Designing an antibody Fv against a monooxygenase

The target was a monooxygenase, or possibly one domain of it: MSSTEEQAFDYVGIALGRSVEGDALAEALAEGEGVELVPQASYWEVKARGRLRLDFEELSEATGLDVDSELIQVLMSTYYGRMVNTDEAILLFHDPLEAMEYM

The starting binder was an antibody Fv: VH: QVQLQESGPGLVAPSQSLSITCTVSGFSLTSNYVNWVRQPPGKGLEWLGMIFSKGQTYYNSALKSRLSISKDNSKSQVFLKMNSLHTDDTARYYCARYKDASLDYWGQGTTLTVSS VL: DIVLTQSPASLSASVGETVTITCRASGNLYNYVAWYQQKQGKSPQLLVYSAALLADGVPSRFSGSGSGTQYSLKINSLQPEDFGSYYCQHVSDGSLTFGGGTKLEIK

In silico complex, binder last:
Amino acid sequence: MSSTEEQAFDYVGIALGRSVEGDALAEALAEGEGVELVPQASYWEVKARGRLRLDFEELSEATGLDVDSELIQVLMSTYYGRMVNTDEAILLFHDPLEAMEYM
Amino acid sequence: QVQLQESGPGLVAPSQSLSITCTVSGFSLTSNYVNWVRQPPGKGLEWLGMIFSKGQTYYNSALKSRLSISKDNSKSQVFLKMNSLHTDDTARYYCARYKDASLDYWGQGTTLTVSS
Amino acid sequence: DIVLTQSPASLSASVGETVTITCRASGNLYNYVAWYQQKQGKSPQLLVYSAALLADGVPSRFSGSGSGTQYSLKINSLQPEDFGSYYCQHVSDGSLTFGGGTKLEIK
């Protein structure tokens, strides 16, 4: 096996339950550059390398929902990465120091 | 091309202060972090501190009382100041860029000798 | 603060051999581990980050592994240009720590 094997330790992501709202959020997030949408049996996995931004205003416009931190947390079953909750967005960072700049 | 280059006084007397400048190119200090590391002759690497893109600083706790890191974003320069020098501060001083929990680019280093 | 202990402190090996250098930590590093090579008289150069990812331009004979409190750097098929010192490094809580180093001499 050549040097092409890669361990993807630097991904961050969330699991969104399948529902009308969860599907809409997953599809909206998948339009973002570098965002991957991975279908699973009972949820969507939404992931990106290094960081993922769940912007409330952008998601609200894209889905027609009133997206905020509480809606996302109701629909999200789990996440991986370092989560920061702000007034405008939920942010996920792989890097420990980048998350610190928001704290 | 990412580059960092240190410049400093070379020789300083004990009890005086050190000022070393790190000049960077190929990246912006407004979106990157820079670290200072030193290496005494024949010894290992010792982290001194870092400055974040927004200007927050963190220091090696053993040296914090004598260290100050600052920067000038418009000149692409990071500054290390160290007070109350003694001969144990003789070392090669490096600046290095932080990325992905590591230091991906290093300067060539500048040697400081503390001697009477 | 996390303490990193490297072993061995020094070793000698022949060209073509495989060597392994170990970094042990006083607490979980969560794979935030980097490895550096420093040739005599030169600046350190990044080899591995995030425990197992190779930096650009690093030969595939280098590999990193580990989890939790123990991490390793492996050099397969040792070449003459691999001699020098090797350091592990961790970052957390606004601090950065190096291991004590391992000096590799080629016979």
């Amino acid at each position: 096996m050549s040097s092409t094997e890669e361990q993807a330790f630097d991904y961050v992501g969330i699991a969104l339950g399948r529902s009308v709202e969860g599907d809409a959020l997953a599809e909206a997030l998948a339009e973002g550059e570098g965002v991957e949408l991975v279908p699973q049996a009972s949820y969507w996995e939404v992931k990106a390398r290094g960081r993922l931004r769940l912007d409330f205003e952008e998601l609200s416009e894209a889905t027609g929902l009133d997206v905020d931190s509480e809606l996302i947390q109701v629909l999200m079953s789990t996440y991986y990465g370092r989560m920061v909750n702000t007034d405008e967005a939920i942010l996920l960072f792989h890097d420990p120091l980048e998350a610190m700049e928001y704290m | 091309q990412v580059q960092l280059q240190e410049s400093g006084p070379g020789l300083v007397a004990p009890s005086q202060s050190l000022s070393i400048t790190c000049t960077v190119s190929g990246f912006s200090l407004t979106s990157n972090y820079v670290n200072w590391v030193r290496q005494p002759p024949g010894k290992g690497l010792e982290w001194l501190g870092m400055i974040f893109s927004k200007g927050q600083t963190y220091y090696n706790s053993a040296l914090k009382s004598r260290l100050s890191i600052s920067k000038d974003n418009s000149k692409s320069q990071v500054f290390l100041k160290m007070n109350s020098l003694h001969t144990d501060d003789t070392a090669r001083y490096y600046c290095a860029r932080y990325k992905d929990a590591s230091l991906d680019y290093w300067g060539q280093g500048t040697t400081l000798t503390v001697s009477s | 603060d996390i303490v990193l202990t490297q072993s061995p402190a020094s070793l000698s090996a022949s060209v073509g051999e495989t060597v392994t250098i170990t970094c042990r930590a006083s607490g979980n590093l969560y794979n935030y581990v980097a490895w550096y090579q420093q040739k005599q008289g030169k600046s350190p150069q990044l080899l591995v980050y995030s425990a197992a990812l190779l930096a650009d331009g690093v030969p595939s004979r280098f590999s990193g592994s580990g989890s939790g409190t123990q991490y390793s750097l492996k050099i397969n098929s040792l070449q003459p240009e691999d001699f020098g010192s090797y350091y592990c490094q961790h970052v957390s809580d606004g601090s950065l720590t190096f291991g004590g180093g391992t000096k590799l001499e080629i016979k």

The site centred on a target helix carrying Pro96, Leu97, Glu98, Met100 and Glu101, with His94 and Asp95 in the preceding loop and Arg82 on a nearby strand. It thus offered a hydrophobic patch flanked by acids. In the starting design, VH reached Asp95, Leu97, Met100 and Glu101, while VL met Arg82, His94, Pro96 and Leu97.

Binder residues are marked VH or VL here, and unmarked residues belong to the target. Numbering is sequential along each chain. All structures and outcomes were predicted by a model, and none came from an experiment. Each design was made from the best one so far, called the reference, and compared with it.

1. The first design changed VH phenylalanine 52 to lysine and VL valine 91 to isoleucine. Both old residues rested against Leu97, and the phenylalanine also met Glu101. The pair was expected to hurt badly, and no reliable binding pose emerged. A charge and extra bulk may have spoiled the hydrophobic surroundings of Leu97, but the two effects could not be separated.

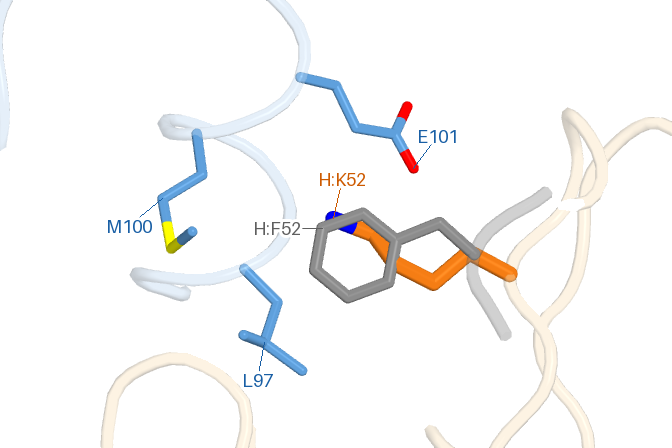
VH phenylalanine 52 to lysine, with the old side chain gray, the new one orange, and target Leu97, Met100 and Glu101 blue. Here and below, any dashes link polar atoms that lie close in one sampled model; the discussion ignores those that don't recur across predictions.

2. Next came VL serine 50 to tyrosine and VL alanine 52 to leucine. Both small residues grazed Phe9, and the serine also brushed His94. The prediction hardly moved, so the reference stayed. The tyrosine lay against His94 and the leucine reached Glu6, but this extra packing apparently brought no net benefit.

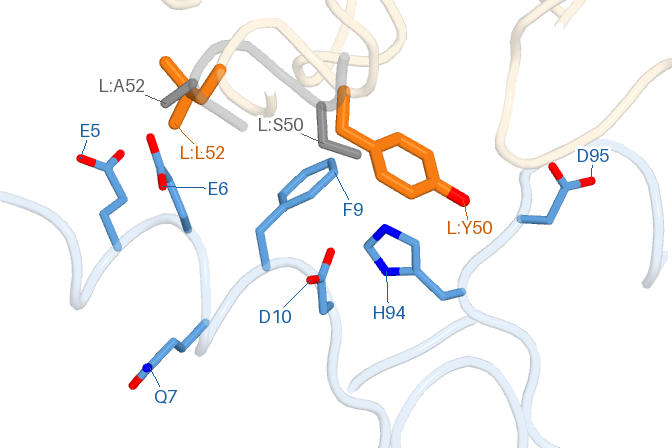
VL serine 50 to tyrosine and VL alanine 52 to leucine, near target Glu6, Phe9 and His94.

3. This design changed VH tyrosine 33 to tryptophan. The tyrosine, in the first VH binding loop, touched Leu97 and Glu101 and hydrogen-bonded to the latter. The replacement was expected to hurt. Tryptophan kept the bond but leaned on Glu98 in place of Leu97, and VH Phe52 lost its hold on Leu97 too. The larger ring probably disturbed the fit around that leucine.

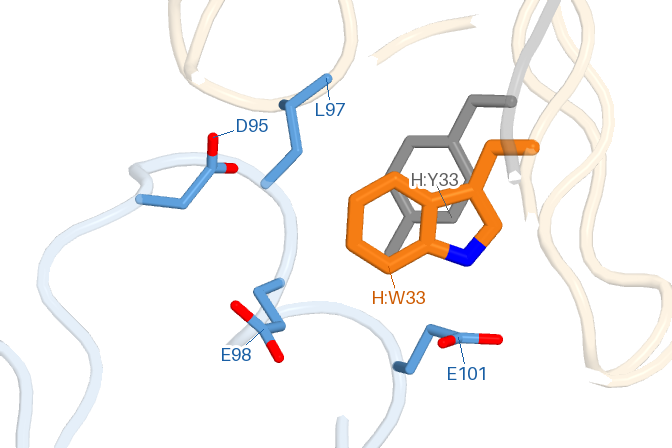
VH tyrosine 33 to tryptophan, beside target Leu97, Glu98 and Glu101.

4. VL tyrosine 32 to valine was paired with VL alanine 51 to valine. The tyrosine sat against Pro96 and hydrogen-bonded to Arg82 and the His94 backbone, while the alanine had no lasting contact. Together they were expected to help, and this design became the reference. VL Val32 kept only the Pro96 contact, VL Val51 and VL Asn31 settled against Phe9, VL Val91 reached Pro96, and VH Ala101 closed on Asp95. Closer packing seems to have outweighed the loss of the tyrosine's hydrogen bonds and of those from the VH Ser53 and VH Lys54 backbones to Glu101. Neither valine was tested alone.

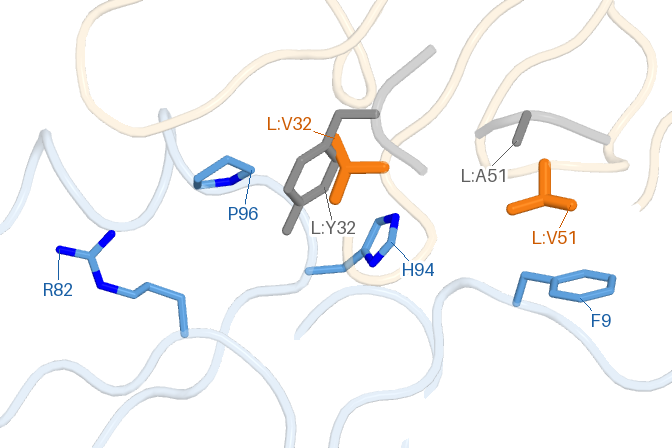
VL tyrosine 32 to valine and VL alanine 51 to valine, with target Phe9, Arg82, His94 and Pro96.

5. The next replacements were VH tyrosine 58 to phenylalanine and VL asparagine 31 to glycine. The tyrosine touched Met100, and the asparagine lay against Phe9 and hydrogen-bonded to its backbone. This combination was predicted to hurt. Phenylalanine still met Met100, but glycine merely brushed His94. VL Val51 slid from Phe9 to Ala8, while VL Leu53 picked up Phe9 and Asp10. Losing the asparagine's bond seemed the likelier cause, though it was not isolated.

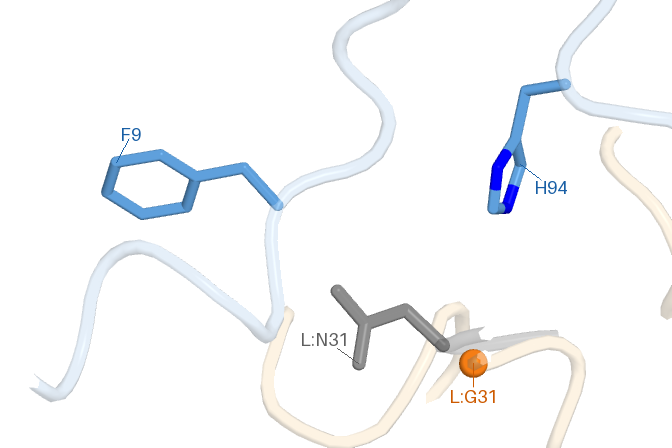
VL asparagine 31 to glycine, with target Phe9 and His94.

6. In the third VH binding loop, the replacement was VH aspartate 100 to tyrosine. The aspartate sat close to Glu98, another negative charge. Little difference was expected, and the change was not kept. The tyrosine only skimmed Asp95, which suggested that removing the possible repulsion was worth little by itself.

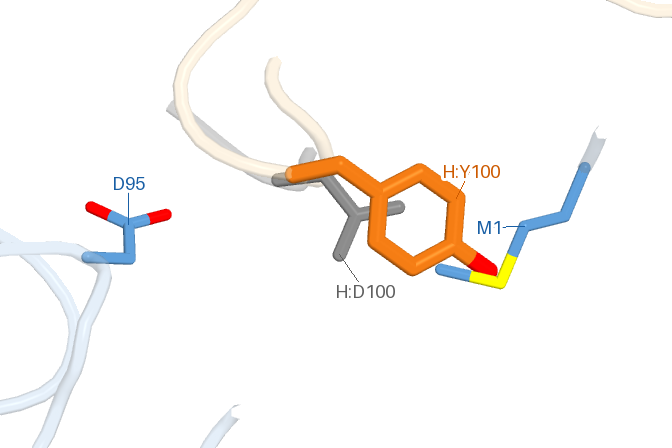
VH aspartate 100 to tyrosine, with target Met1 and Asp95.

7. This design changed VL asparagine 31 to threonine, at the residue that touched Phe9 and bonded to its backbone. It was expected to hurt. Threonine lost Phe9 and only grazed His94, although VH Tyr33 gained Glu98 and the VH backbone bonds to Glu101 returned. Threonine can form hydrogen bonds, but its shorter, branched side chain probably could not reach where the amide had.

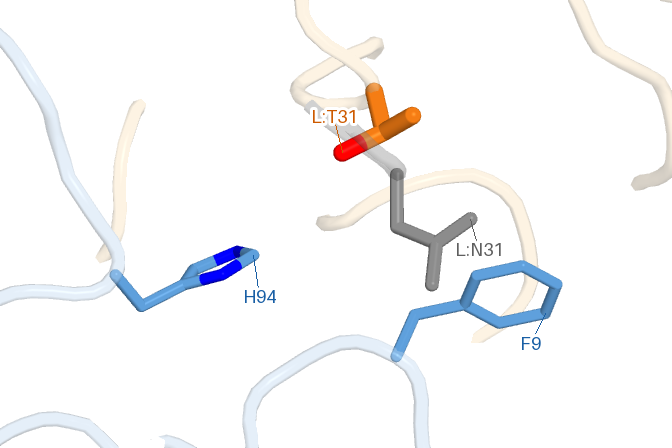
VL asparagine 31 to threonine, near target Phe9 and His94.

8. Then came VH phenylalanine 52 to leucine. In the reference, the ring spanned Leu97, Met100 and Glu101. The replacement was expected neither to help nor to hurt, and phenylalanine stayed. Leucine made only glancing contact with Leu97 and Glu101, so the contacts did not explain why it was tolerated. Remaining hydrophobic may have been enough.

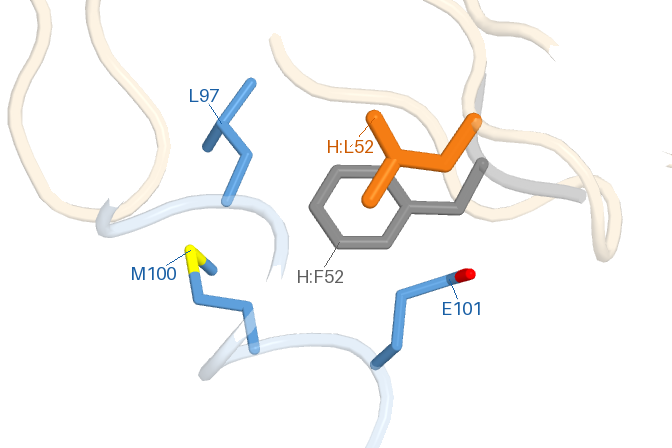
VH phenylalanine 52 to leucine, facing target Leu97, Met100 and Glu101.

9. VL serine 50 to arginine came with VL leucine 53 to phenylalanine. The serine hydrogen-bonded to His94, and the leucine lightly touched Asp10 and Arg49. These changes were expected to hurt a great deal. Arginine formed a salt bridge with Asp10 and lay against His94 without the old bond, phenylalanine met Glu6, and VH Ala101 lost its packing against Asp95. The added bulk may have displaced the binder at a cost the salt bridge could not repay.

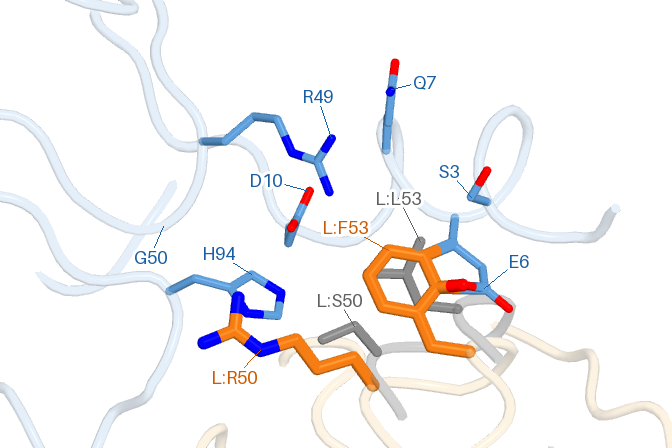
VL serine 50 to arginine and VL leucine 53 to phenylalanine, among target Glu6, Asp10, Arg49 and His94.

10. This design combined VH serine 53 to aspartate with VL asparagine 31 to lysine. The serine hydrogen-bonded to Glu101, and the asparagine to the Phe9 backbone. The prediction was that they would hurt. Aspartate put a negative charge beside Glu101, and lysine found no stable partner. Either the repulsion or the lost bonds could have been responsible, and new packing elsewhere against Glu98, His94 and Asp10 did not compensate.

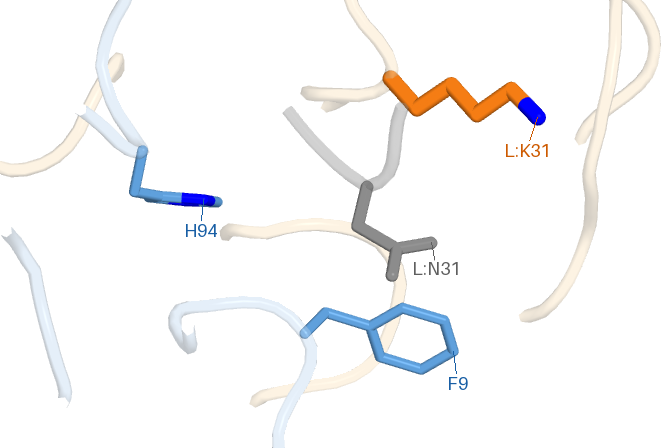
VL asparagine 31 to lysine, with target Phe9 and His94.

11. Next was VH tyrosine 98 to aspartate. The tyrosine hydrogen-bonded to Asp95 and lay across both Asp95 and Leu97. The replacement was expected to hurt severely, and the binder could no longer be placed with confidence. It probably failed by both uncovering the leucine and bringing one acid toward another.

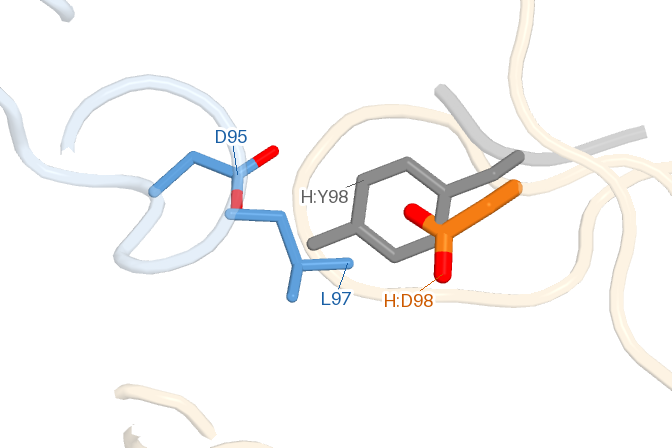
VH tyrosine 98 to aspartate, beside target Asp95 and Leu97.

12. VH phenylalanine 52 to tyrosine was combined with VH tyrosine 98 to asparagine. The former ring covered Leu97, Met100 and Glu101, and the latter held Asp95 and Leu97. Taken together, they were expected to hurt. VH Tyr52 kept its packing and added a hydrogen bond to the Leu97 backbone, whereas VH Asn98 scarcely reached Asp95 or Leu97. That pointed to the short asparagine as the likely cost.

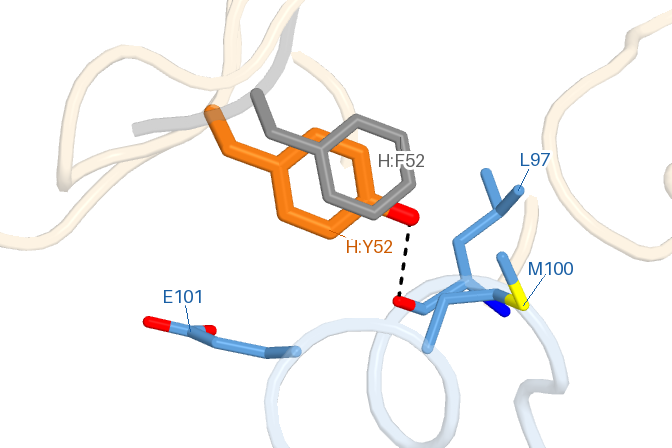
VH phenylalanine 52 to tyrosine, with target Leu97, Met100 and Glu101.

13. This design changed VH alanine 101 to tyrosine. The alanine nestled against Asp95 and bonded to it through its own backbone. The change was predicted to hurt greatly, leaving no trustworthy pose. A backbone bond requires a close approach, which probably left no room for a large ring.

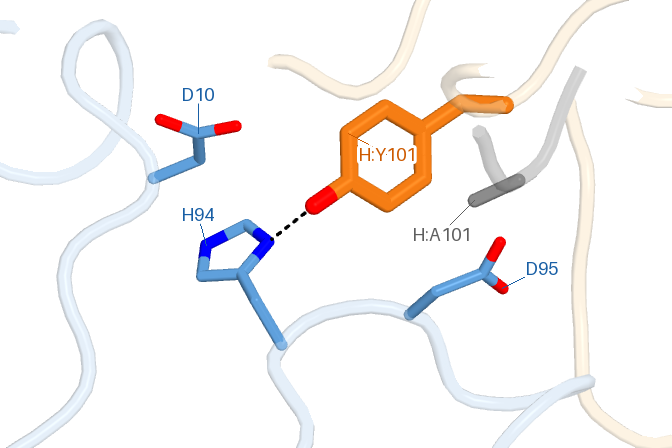
VH alanine 101 to tyrosine, near target Asp10, His94 and Asp95.

14. The next replacement was VH tyrosine 33 to lysine. In the reference, the tyrosine touched Glu101 and hydrogen-bonded to it. Lysine was expected to help, and it was carried into the new reference. It formed a salt bridge with Glu101 and lay along Leu97, although VH Ser53 lost its bond to Glu101. A slender hydrocarbon chain with a positive tip plausibly suited this pairing of leucine and acid.

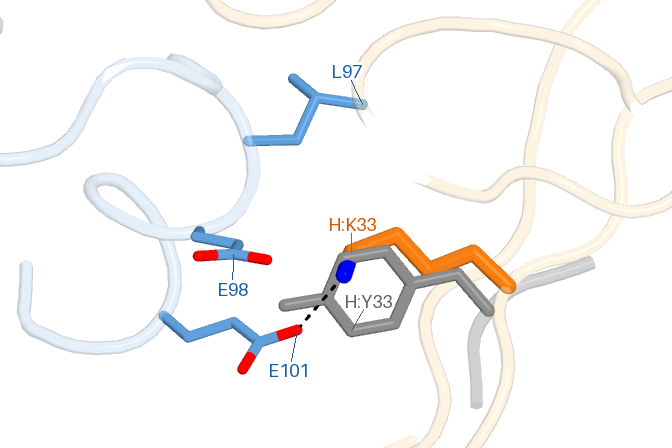
VH tyrosine 33 to lysine, beside target Leu97, Glu98 and Glu101.

15. Then came VH tyrosine 98 to lysine, at the ring that still bonded to Asp95 and covered Leu97. This was expected to hurt badly, and no dependable pose was found. A charge opposite to that of Asp95 was apparently no substitute for the tyrosine's shape and hydroxyl.

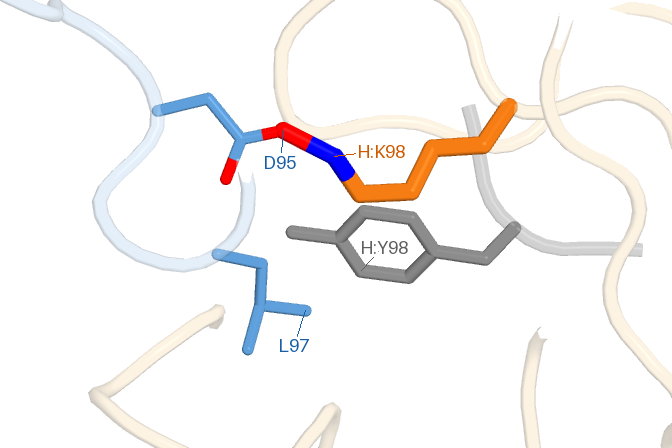
VH tyrosine 98 to lysine, with target Asp95 and Leu97.

16. In the third VL binding loop, the replacement was VL serine 92 to glycine. The serine only brushed Pro96 and Leu97. No appreciable change was expected, and the reference stood. Glycine touched the same residues just as lightly, so the side chain probably contributed little.

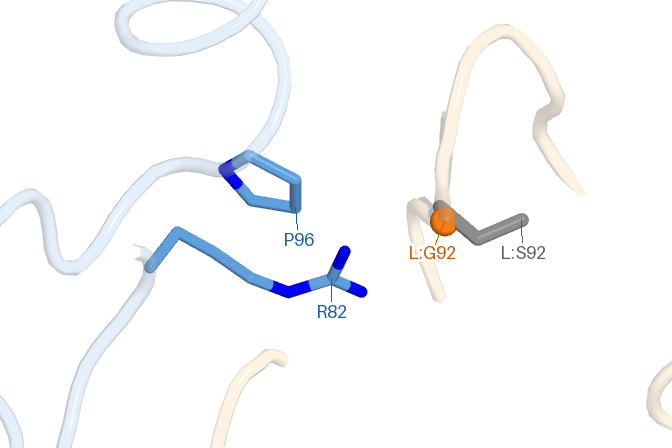
VL serine 92 to glycine, near target Arg82 and Pro96.

17. This design joined VH aspartate 100 to tyrosine with VH alanine 101 to threonine. The aspartate now grazed Asp95, which the alanine held through packing and a backbone bond. The pair was expected to help and became the reference. Threonine preserved the alanine's contacts, while tyrosine hydrogen-bonded to Asp10 and settled among Asp10, Gly50, His94 and Asp95. The same tyrosine had made no difference in design 6, so threonine may have positioned the loop for it. However, threonine was never tested alone, and VH Lys33 had arrived in between.

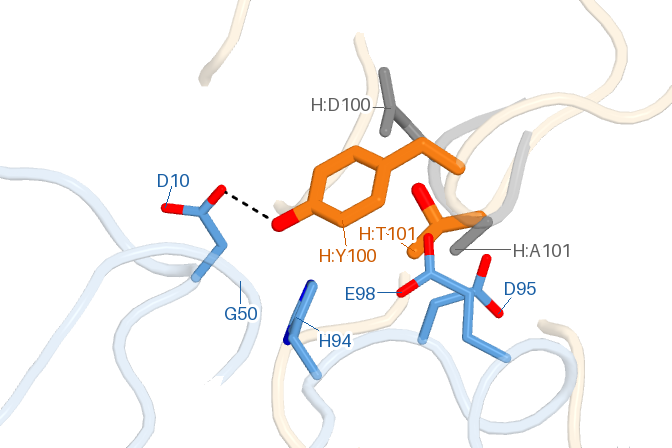
VH aspartate 100 to tyrosine and VH alanine 101 to threonine, among target Asp10, Gly50, His94 and Asp95.

Design 17 was the best overall: VH: QVQLQESGPGLVAPSQSLSITCTVSGFSLTSNKVNWVRQPPGKGLEWLGMIFSKGQTYYNSALKSRLSISKDNSKSQVFLKMNSLHTDDTARYYCARYKYTSLDYWGQGTTLTVSS VL: DIVLTQSPASLSASVGETVTITCRASGNLYNVVAWYQQKQGKSPQLLVYSVALLADGVPSRFSGSGSGTQYSLKINSLQPEDFGSYYCQHVSDGSLTFGGGTKLEIK

It carried VH Lys33, VH Tyr100, VH Thr101, VL Val32 and VL Val51. It was predicted to be far better than the start, with a confidently modelled interface.

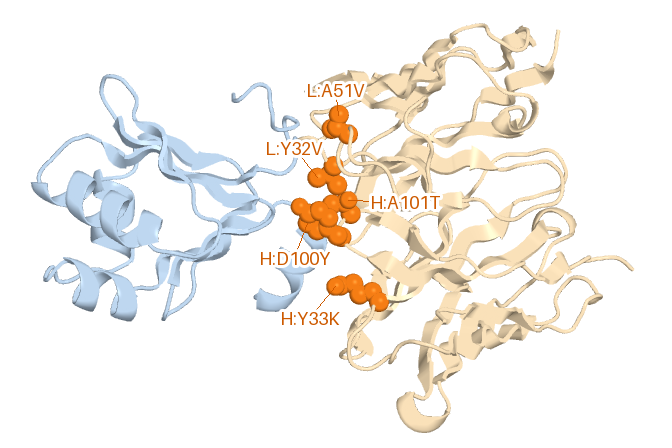
The whole final complex, with the target pale blue, the binder pale orange and side chains that differ from the start as orange spheres.

What, then, did this target want? The predictions favored hydrophobic cover for Pro96, Leu97 and Met100, supplied by VH Met50, VH Phe52, VH Tyr58, VL Val32 and VL Val91, with leucine tolerated at VH 52. The flanking acids called for different partners: lysine at VH 33 for Glu101, but tyrosine at VH 98 and the backbone of a small residue at VH 101 for Asp95. Tyrosine at VH 100, alongside VH Thr101, extended the interface to Asp10. The favored VL held Phe9 with VL Asn31 and the small hydrophobic VL Val51 and VL Ala52, while VL Ser50 bonded to His94 and VL Asp93 paired with Arg82.

The predictions argued against replacing VH Tyr98 or VL Asn31, and against tryptophan at VH 33 or tyrosine at VH 101. With less certainty, because the replacements came in pairs, they also disfavored a charge at VH 52, an acid at VH 53, and bulky residues at VL 50 and VL 53 together.